Biochemist: The target is a DUF4143 domain-containing protein from an unclassified Ketobacter, possibly just one domain of it.

Target sequence: MDQYEVGYVLETDSGFIAMETKLSATVRKSDFRGIERFARHVEQHFHSGILFYDGDHVLPFGEKLWAVPIACMWSGQ

Starting nanobody, numbered sequentially: QVQLVESGGGLVQAGDSLRLSCAASGLTGTILAMGWFRQAPGREREFVASIERSGVTRYGTDSVKGRFAISRDNAKNTMYLQMNSLKPEDTAVYYCAALVRSRSGIVEDYWGQGTQVTVSS

Modelled complex:
């Protein structure tokens, strides 16, 4: 049973980075619910949460939560 | 390894100004954004200000709006927070953060150790 699903989890030397994608130009705090549940589950092993979205700006959403343009996944940006 | 080092904190009187600095070193990728957060005793860490690679700035609560100014020196990979008209409620540990995209495409945030700002009445 997996109650803490996110789209992608990367383990780094600094901990887990949880990632989701939203195909919308708008982001709300509630879009981070899955990432936040995962963070509570792994506690101190959580490093950050990144929500990739179809907007233009990097937006902070509290401690270690970021909304990042999907375009930033491409090199040269 | 990316490292962020804050400086400029201290003890000041209400009405004073301080300028915080955050120097980034060890970069192996692109800084997408940098920002300041703060945490007062017994409270959650809160967003203060950020600046994107493009130069776009954002500010947190209305209480910091108009008194604080974030800026960046790209040549030095250093971010600043100018804090004017300081109030006792600005007392907190101030943390800098940077969001970095590696050459392999991994996006990761990095944090400094924090610098204490104390504003006495």
């Amino acid at each position: 049973m997996d109650q803490y699903e996110v789209g992608y989890v990367l383990e780094t030397d600094s901990g887990f980075i949880a990632m989701e994608t939203k195909l919308s130009a708008t982001v709300r705090k509630s879009d981070f619910r899955g990432i936040e549940r995962f963070a509570r589950h792994v506690e101190q092993h959580f490093h950050s949460g990144i929500l990739f979205y179809d907007g233009d700006h990097v937006l902070p959403f509290g401690e270690k939560l970021w909304a990042v343009p999907i375009a930033c996944m491409w090199s040269g940006q | 390894q990316v490292q962020l080092v804050e400086s400029g904190g201290g003890l000041v009187q209400a009405g004073d100004s301080l300028r915080l600095s955050c120097a980034a070193s060890g970069l192996t990728g692109t800084i997408l954004a940098m920002g300041w957060f703060r945490q007062a005793p017994g409270r959650e860490r809160e967003f203060v200000a950020s600046i994107e690679r493009s130069g776009v700035t954002r500010y947190g609560t209305d209480s910091v709006k108009g008194r604080f100014a974030i800026s960046r020196d790209n040549a030095k990979n250093t971010m600043y927070l100018q804090m004017n008209s300081l109030k006792p409620e600005d007392t907190a540990v101030y943390y800098c953060a940077a969001l970095v995209r590696s050459r392999s495409g991994i996006v990761e945030d990095y944090w400094g150790q924090g610098t204490q700002v104390t504003v006495s009445s």

Structural biologist: The structures are models, and every effect on binding is predicted from them rather than measured.

Biochemist: What does V56T/L99Q/V100I do to the nanobody?

Structural biologist: The predicted effect is strongly negative, so the starting design remains our reference. Originally, Val56 in CDR2 rests against target His57, Leu99 in CDR3 lies on target Trp66, and Val100 has no stable contact. The variant cannot be placed reliably, though polar glutamine is plausibly a poor partner for tryptophan's ring.

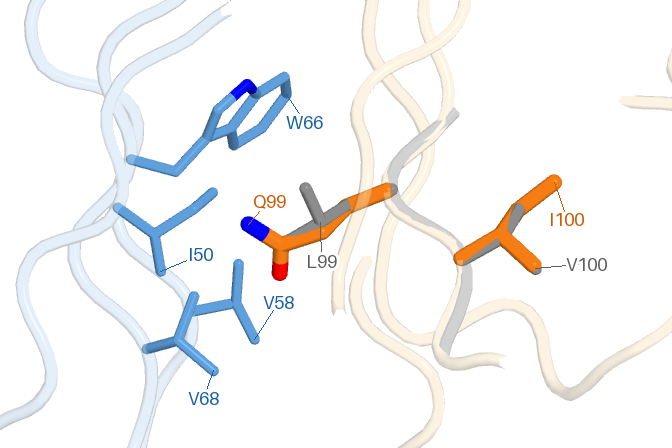
L99Q and V100I overlaid on the reference pose near Ile50, Val58 and Trp66, with old side chains gray, new ones orange and target residues blue. The close-ups each come from a single predicted structure, whose polar contacts are dashed; the text counts only contacts that most of the models share.

Biochemist: And S50T/R53I/R101L?

Structural biologist: The modelled interaction is essentially unchanged, and the reference stays. The pose shifts, however. In CDR2, position 50 moves from grazing target Pro60 to meeting Trp74, and 53 from Gln77 to Met19. In CDR3, Arg101's hydrogen bonds to the target backbone at Cys72 and Met73 give way to leucine packing on Ile17, His47, Ser48 and Ile50.

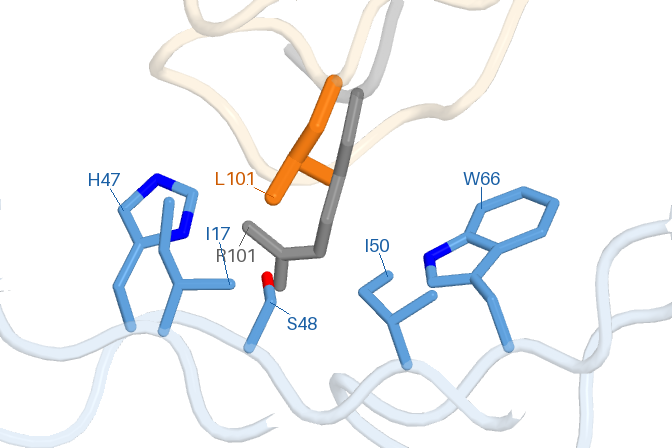
R101L near target Ile17, His47, Ser48 and Ile50, with the old binder overlaid on the new pose.

Biochemist: What about L32F/V56D/R58Y/L99F?

Structural biologist: The modelled interaction gets much weaker, with no dependable pose. In the reference, Leu32 in CDR1 meets target Cys72, and Arg58 in CDR2 lies along target His57 and Leu59. Rigid rings at 32, 58 and 99 may fit badly, but the causes cannot be separated.

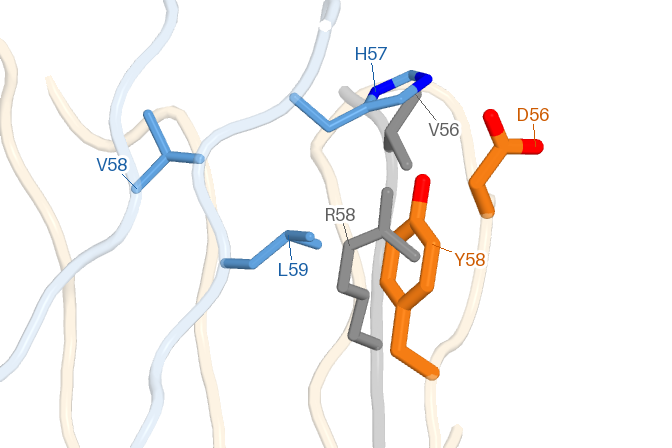
R58Y and V56D beside target His57, Val58 and Leu59.

Biochemist: How does V56I/V100I/R103L/V107R fare?

Structural biologist: Its predicted effect is heavily negative. Ile56 still meets target His57, while CDR3 positions 100 and 103 remain unengaged. Arg107 keeps valine's contacts with target Ile50 and Phe52, adds Val68 and Cys72, and hydrogen-bonds to backbone. Burying a charge in this hydrophobic patch is probably costly, and framework Phe37 also loses target Trp66.

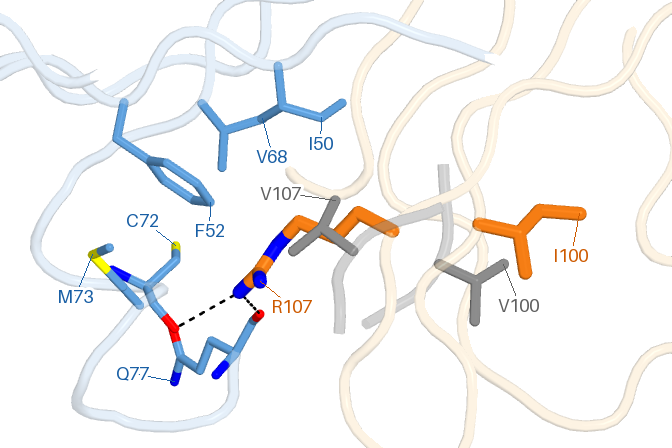
V107R and V100I with target Ile50, Phe52, Val68 and Cys72.

Biochemist: And L32I/E52I/L99F/E108A?

Structural biologist: A large negative effect is predicted, and the pose is uncertain. Glu52 in CDR2 normally hydrogen-bonds to target His57 and the Val58 backbone, and Glu108 in CDR3 to target Ser14 and His47. Neither replacement side chain can do that, though the mutations at 32 and 99 could matter as much.

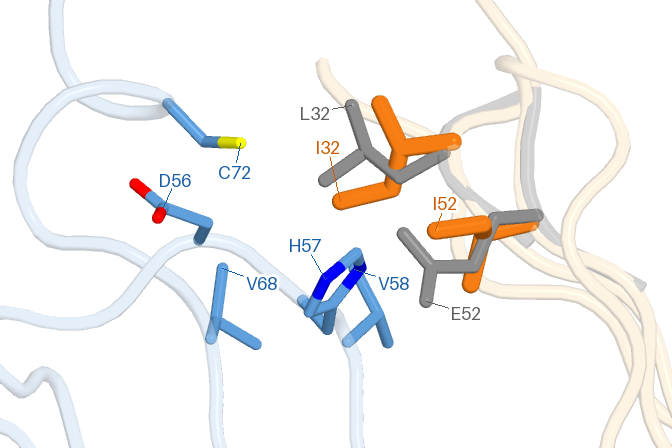
E52I and L32I overlaid on the reference pose near target His57, Val58 and Cys72.

Biochemist: What happens with R101G/I106L/D109E, all in CDR3?

Structural biologist: The modelled interaction weakens. Gly101 loses arginine's hydrogen bonds and only brushes target Gly76, while Leu106 preserves the contact with target Leu10. Glu109 keeps a backbone hydrogen bond to target His47, but trades aspartate's side-chain bonds to His47 and Ser48 for one to Trp66. The longer acid may overshoot, and glycine may loosen the loop.

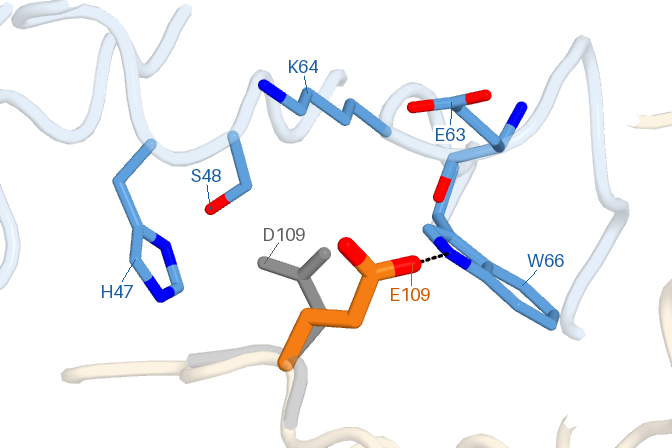
D109E among target His47, Ser48 and Trp66.

Biochemist: And A33L/R101A/V107L/D109E?

Structural biologist: The prediction is sharply negative, with no settled placement. Ala33 in CDR1 normally sits against target Val58, and Val107 against Ile50 and Phe52. Leucines might crowd both sites, while Ala101 cannot make arginine's hydrogen bonds.

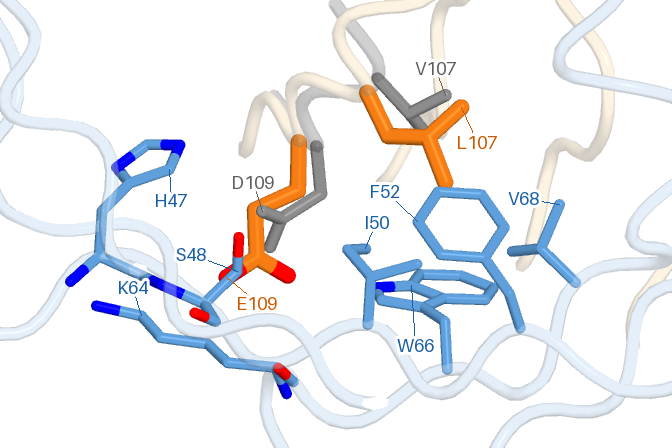
D109E and V107L overlaid on the reference pose near target His47, Ile50, Phe52 and Trp66.

Biochemist: What comes of R53Y/R58L/R103L/V107F?

Structural biologist: A weaker modelled interaction. Tyr53 lets go of target Gln77, and Leu58 only skims Leu59 and Pro60. Phe107 extends valine's reach to target Val68, Cys72 and Met73, but framework Phe37 and Arg45 lose their packing on target Trp66 and Glu63. The ring may gain local contact by displacing the rest of the nanobody.

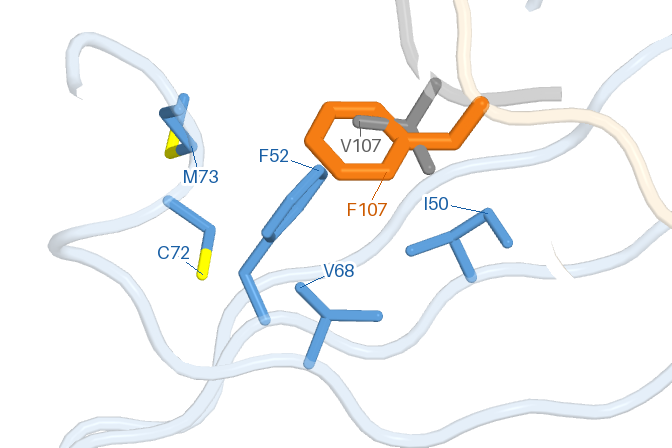
V107F amid target Ile50, Phe52, Val68, Cys72 and Met73.

Biochemist: How about E52Q/V56A/R101V?

Structural biologist: The predicted effect is about neutral, so we keep the starting design. Gln52 still hydrogen-bonds to the target backbone at Val58, and adds Asp56, suggesting that charge is optional here. Ala56 largely withdraws from target His57, and Val101 replaces hydrogen bonds with packing on target Met73 and Ser75.

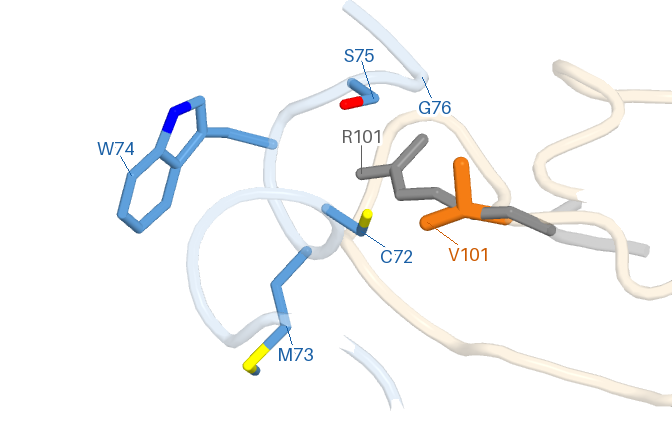
R101V beside target Cys72, Met73 and Ser75.

Biochemist: And R53H/E108L/D109Y?

Structural biologist: The predicted effect is positive, and this becomes the reference. His53 releases target Gln77, and Leu108 gives up glutamate's hydrogen bonds, just grazing target Ile17. Tyr109 retains the backbone bond to target His47, lies against Ser48, Lys64 and Trp66, and hydrogen-bonds to Trp66 and the Glu63 backbone. A ring with a hydroxyl suits this partly polar surface, making it the likeliest contributor, though it is not isolated.

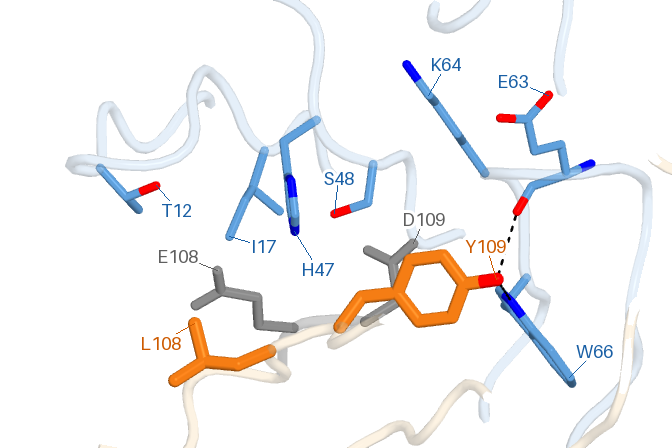
D109Y and E108L with target Ile17, His47, Glu63, Lys64 and Trp66.

Biochemist: From there, what does L32F/V56I/R101F/Y109N do?

Structural biologist: The modelled interaction becomes far weaker, and no trustworthy pose emerges. Asparagine is probably too small to cover tyrosine's site, and the new phenylalanines replace residues that both touch target Cys72, where they could compete for room.

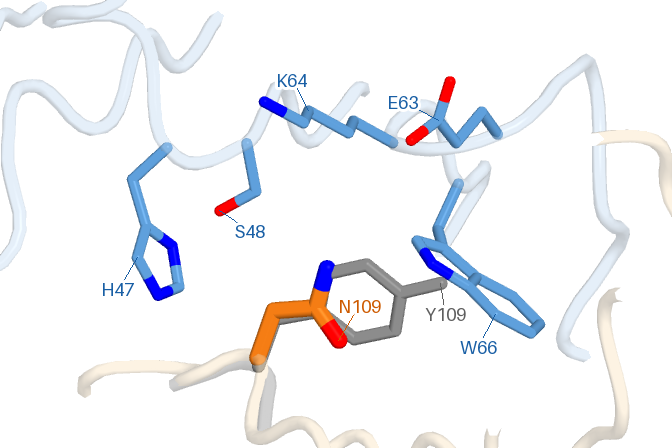
Y109N near target His47, Glu63, Lys64 and Trp66.

Biochemist: And L32F/E52Q/L99R/L108Y?

Structural biologist: Strongly negative in the prediction, without a credible pose. Gln52 was tolerated in another combination, so suspicion falls more on the added bulk at 32 and 108, or on arginine replacing the leucine that covers target Trp66.

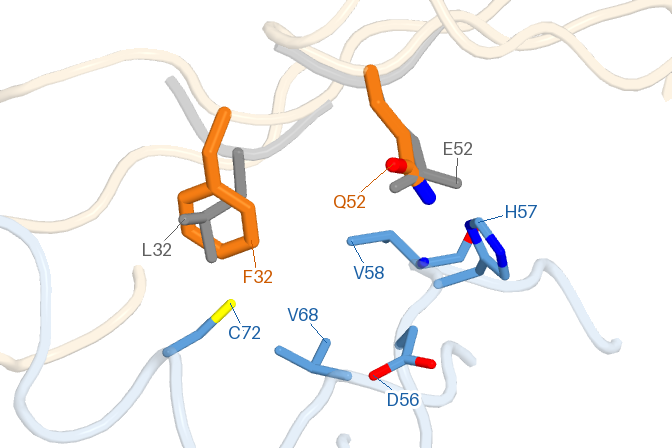
E52Q and L32F overlaid on the reference pose near target His57, Val58 and Cys72.

Biochemist: What about H53R/V56T/V107K/Y109D?

Structural biologist: The modelled interaction weakens greatly, leaving the placement unresolved. Positions 53 and 109 revert to their starting residues, removing the tyrosine. Lysine also brings a charge to the site facing target Ile50 and Phe52, probably as awkward as arginine there.

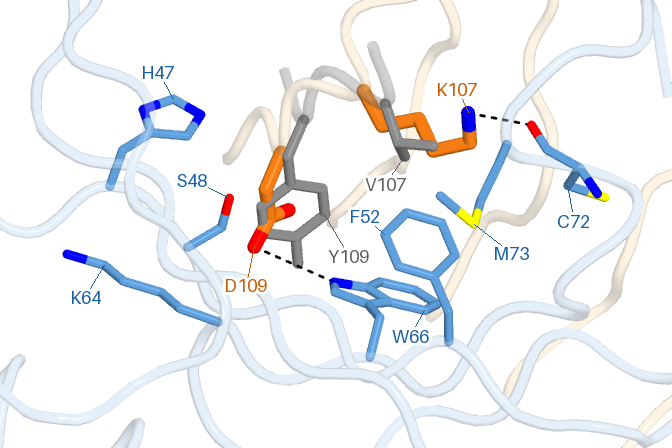
Y109D and V107K near target His47, Phe52, Lys64 and Trp66.

Biochemist: And V56S/V107F/Y109D?

Structural biologist: Here the predicted effect is negative. Ser56 scarcely reaches target His57. Asp109 still meets target Lys64 and Trp66 but loses Ser48 and Glu63. Phe107 again spreads to target Val68 and Cys72, while the nanobody's Leu32 loses Cys72 and its Phe37 loses Trp66, consistent with crowding.

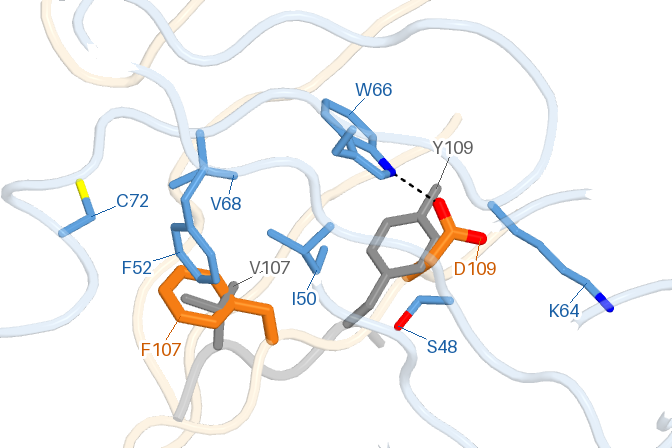
Y109D and V107F with target Ile50, Phe52, Lys64 and Trp66.

Biochemist: How does L32R/V56L/R58K/L99V do?

Structural biologist: It gives a much weaker modelled interaction and no reliable pose. Arg32 puts a charge where leucine met target Cys72, and the shorter Val99 may not reach target Trp66. The milder swaps at 56 and 58 cannot be judged separately.

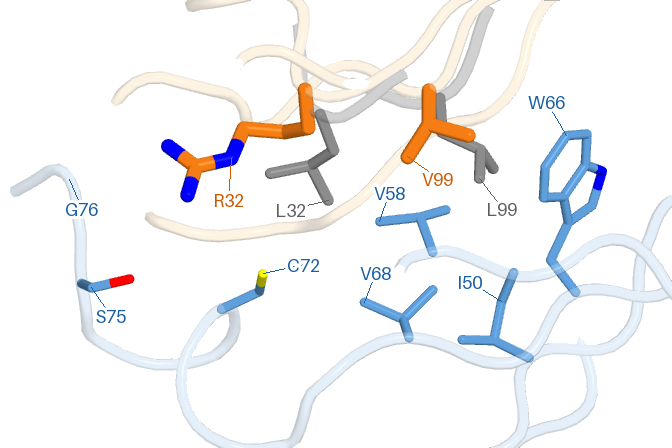
L32R and L99V overlaid on the reference pose near target Trp66, Val68 and Cys72.

Biochemist: And H53R/V107F/L108E/Y109D?

Structural biologist: The predicted effect is large and negative. This amounts to the starting nanobody plus V107F, so it gives up the reference's gains. Arg53 finds no lasting partner, Glu108 merely rests on target His47, and Asp109 covers less than tyrosine. Leu32 and Phe37 again lose target Cys72 and Trp66, which now points to Phe107 as the cause of that shift.

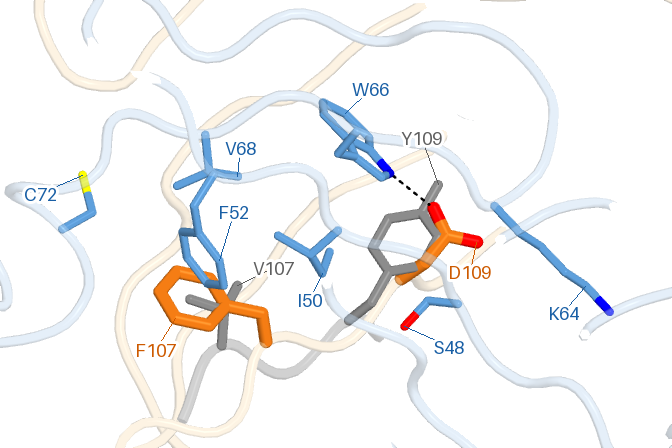
Y109D and V107F beside target Phe52, Trp66, Val68 and Cys72.

Biochemist: What does L32V/R101P/Y109L bring?

Structural biologist: The modelled interaction gets weaker. Val32 still meets target Cys72, but Pro101 loses arginine's hydrogen bonds to the target backbone at Cys72 and Ser75. Leu109 packs against target Ser48 and Trp66 without tyrosine's bonds to Glu63 and Trp66, hinting that hydrophobicity alone is insufficient. Proline may also reshape CDR3, as Val107 leaves target Ile50.

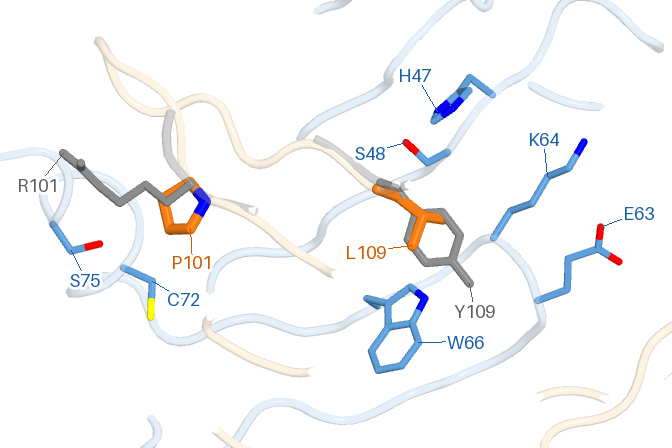
Y109L and R101P with target Ser48, Trp66, Cys72 and Ser75.

Biochemist: And R58D/L99F/I106S/V107Q?

Structural biologist: A severely negative effect is predicted, with no convincing pose. Ser106 and Gln107 put polar groups where hydrophobic side chains met target Leu10, Ile50 and Phe52. Position 58 also reverses charge, and Leu99 is replaced again, so several causes are plausible.

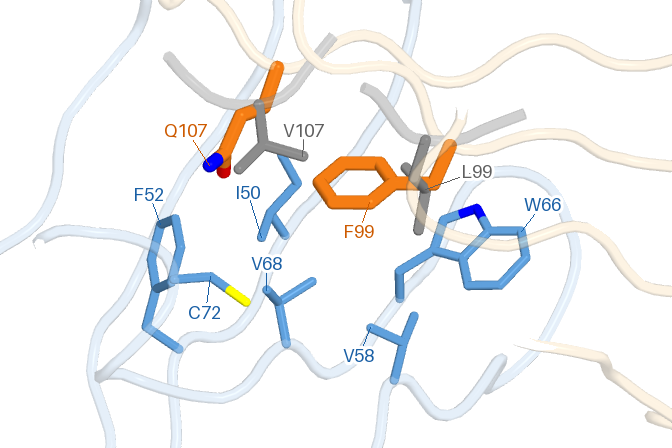
V107Q and L99F near target Ile50, Phe52 and Trp66.

Biochemist: What about T30L/V56Y/R101Q/L108F?

Structural biologist: The modelled interaction gets stronger, and these mutations are carried forward. Phe108 packs against target Leu10 and Ile17, where leucine only grazed Ile17. Tyr56 keeps target His57, now with an aromatic side chain. Leu30 in CDR1 newly brushes target Gln77, while Gln101 gives up arginine's hydrogen bonds for light contact with target Phe52, Cys72 and Met73. Better hydrophobic coverage at 108 is a reasonable explanation, but no mutation is isolated.

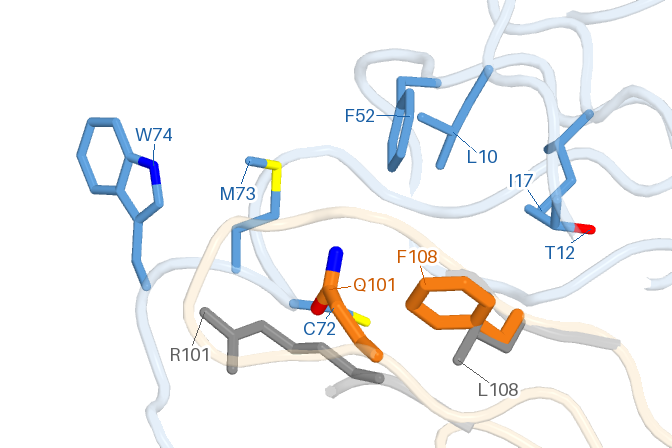
R101Q and L108F with target Leu10, Ile17, Phe52, Cys72 and Met73.

Biochemist: Which design is best overall?

Structural biologist: That one, carrying T30L/R53H/V56Y/R101Q/E108F/D109Y relative to the start. Its modelled interaction is much stronger than the original's, with a confidently predicted interface.

Final sequence: QVQLVESGGGLVQAGDSLRLSCAASGLTGLILAMGWFRQAPGREREFVASIEHSGYTRYGTDSVKGRFAISRDNAKNTMYLQMNSLKPEDTAVYYCAALVQSRSGIVFYYWGQGTQVTVSS

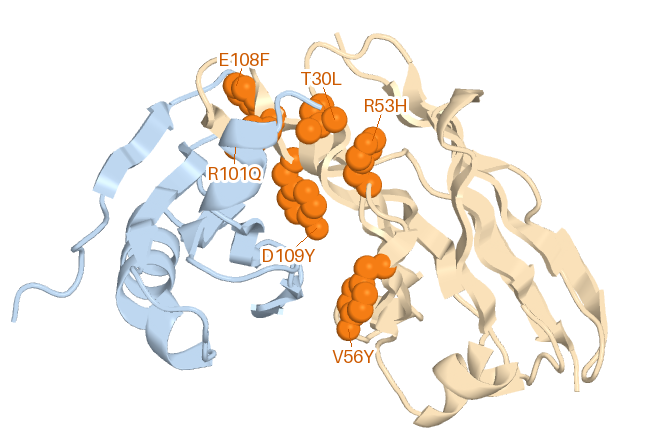
The final complex, with the target pale blue, the binder pale orange and side chains that differ from the start as orange spheres.

Biochemist: So what does this target want from a binder?

Structural biologist: The predictions favor hydrophobic coverage of its strands, largely by CDR3: Ile106 and Phe108 over target Leu10 and Ile17, a compact Val107 on Ile50 and Phe52, and Leu99 with framework Phe37 on Trp66. At 109 they favor tyrosine, which combines packing with hydrogen bonds around target Glu63 and Trp66.

Around that core, they favor Leu32 against target Val68 and Cys72, a hydrogen-bonding side chain at 52 for the target backbone at Val58, and the salt bridge from framework Arg45 to target Glu63. Arginine appears dispensable at 53 and 101.

They argue against extra bulk or polarity at 107, and against replacing Leu32, Leu99 or Tyr109, although those changes always come with other mutations. Extra contacts at one site seem of little value when they unseat the rest of the interface.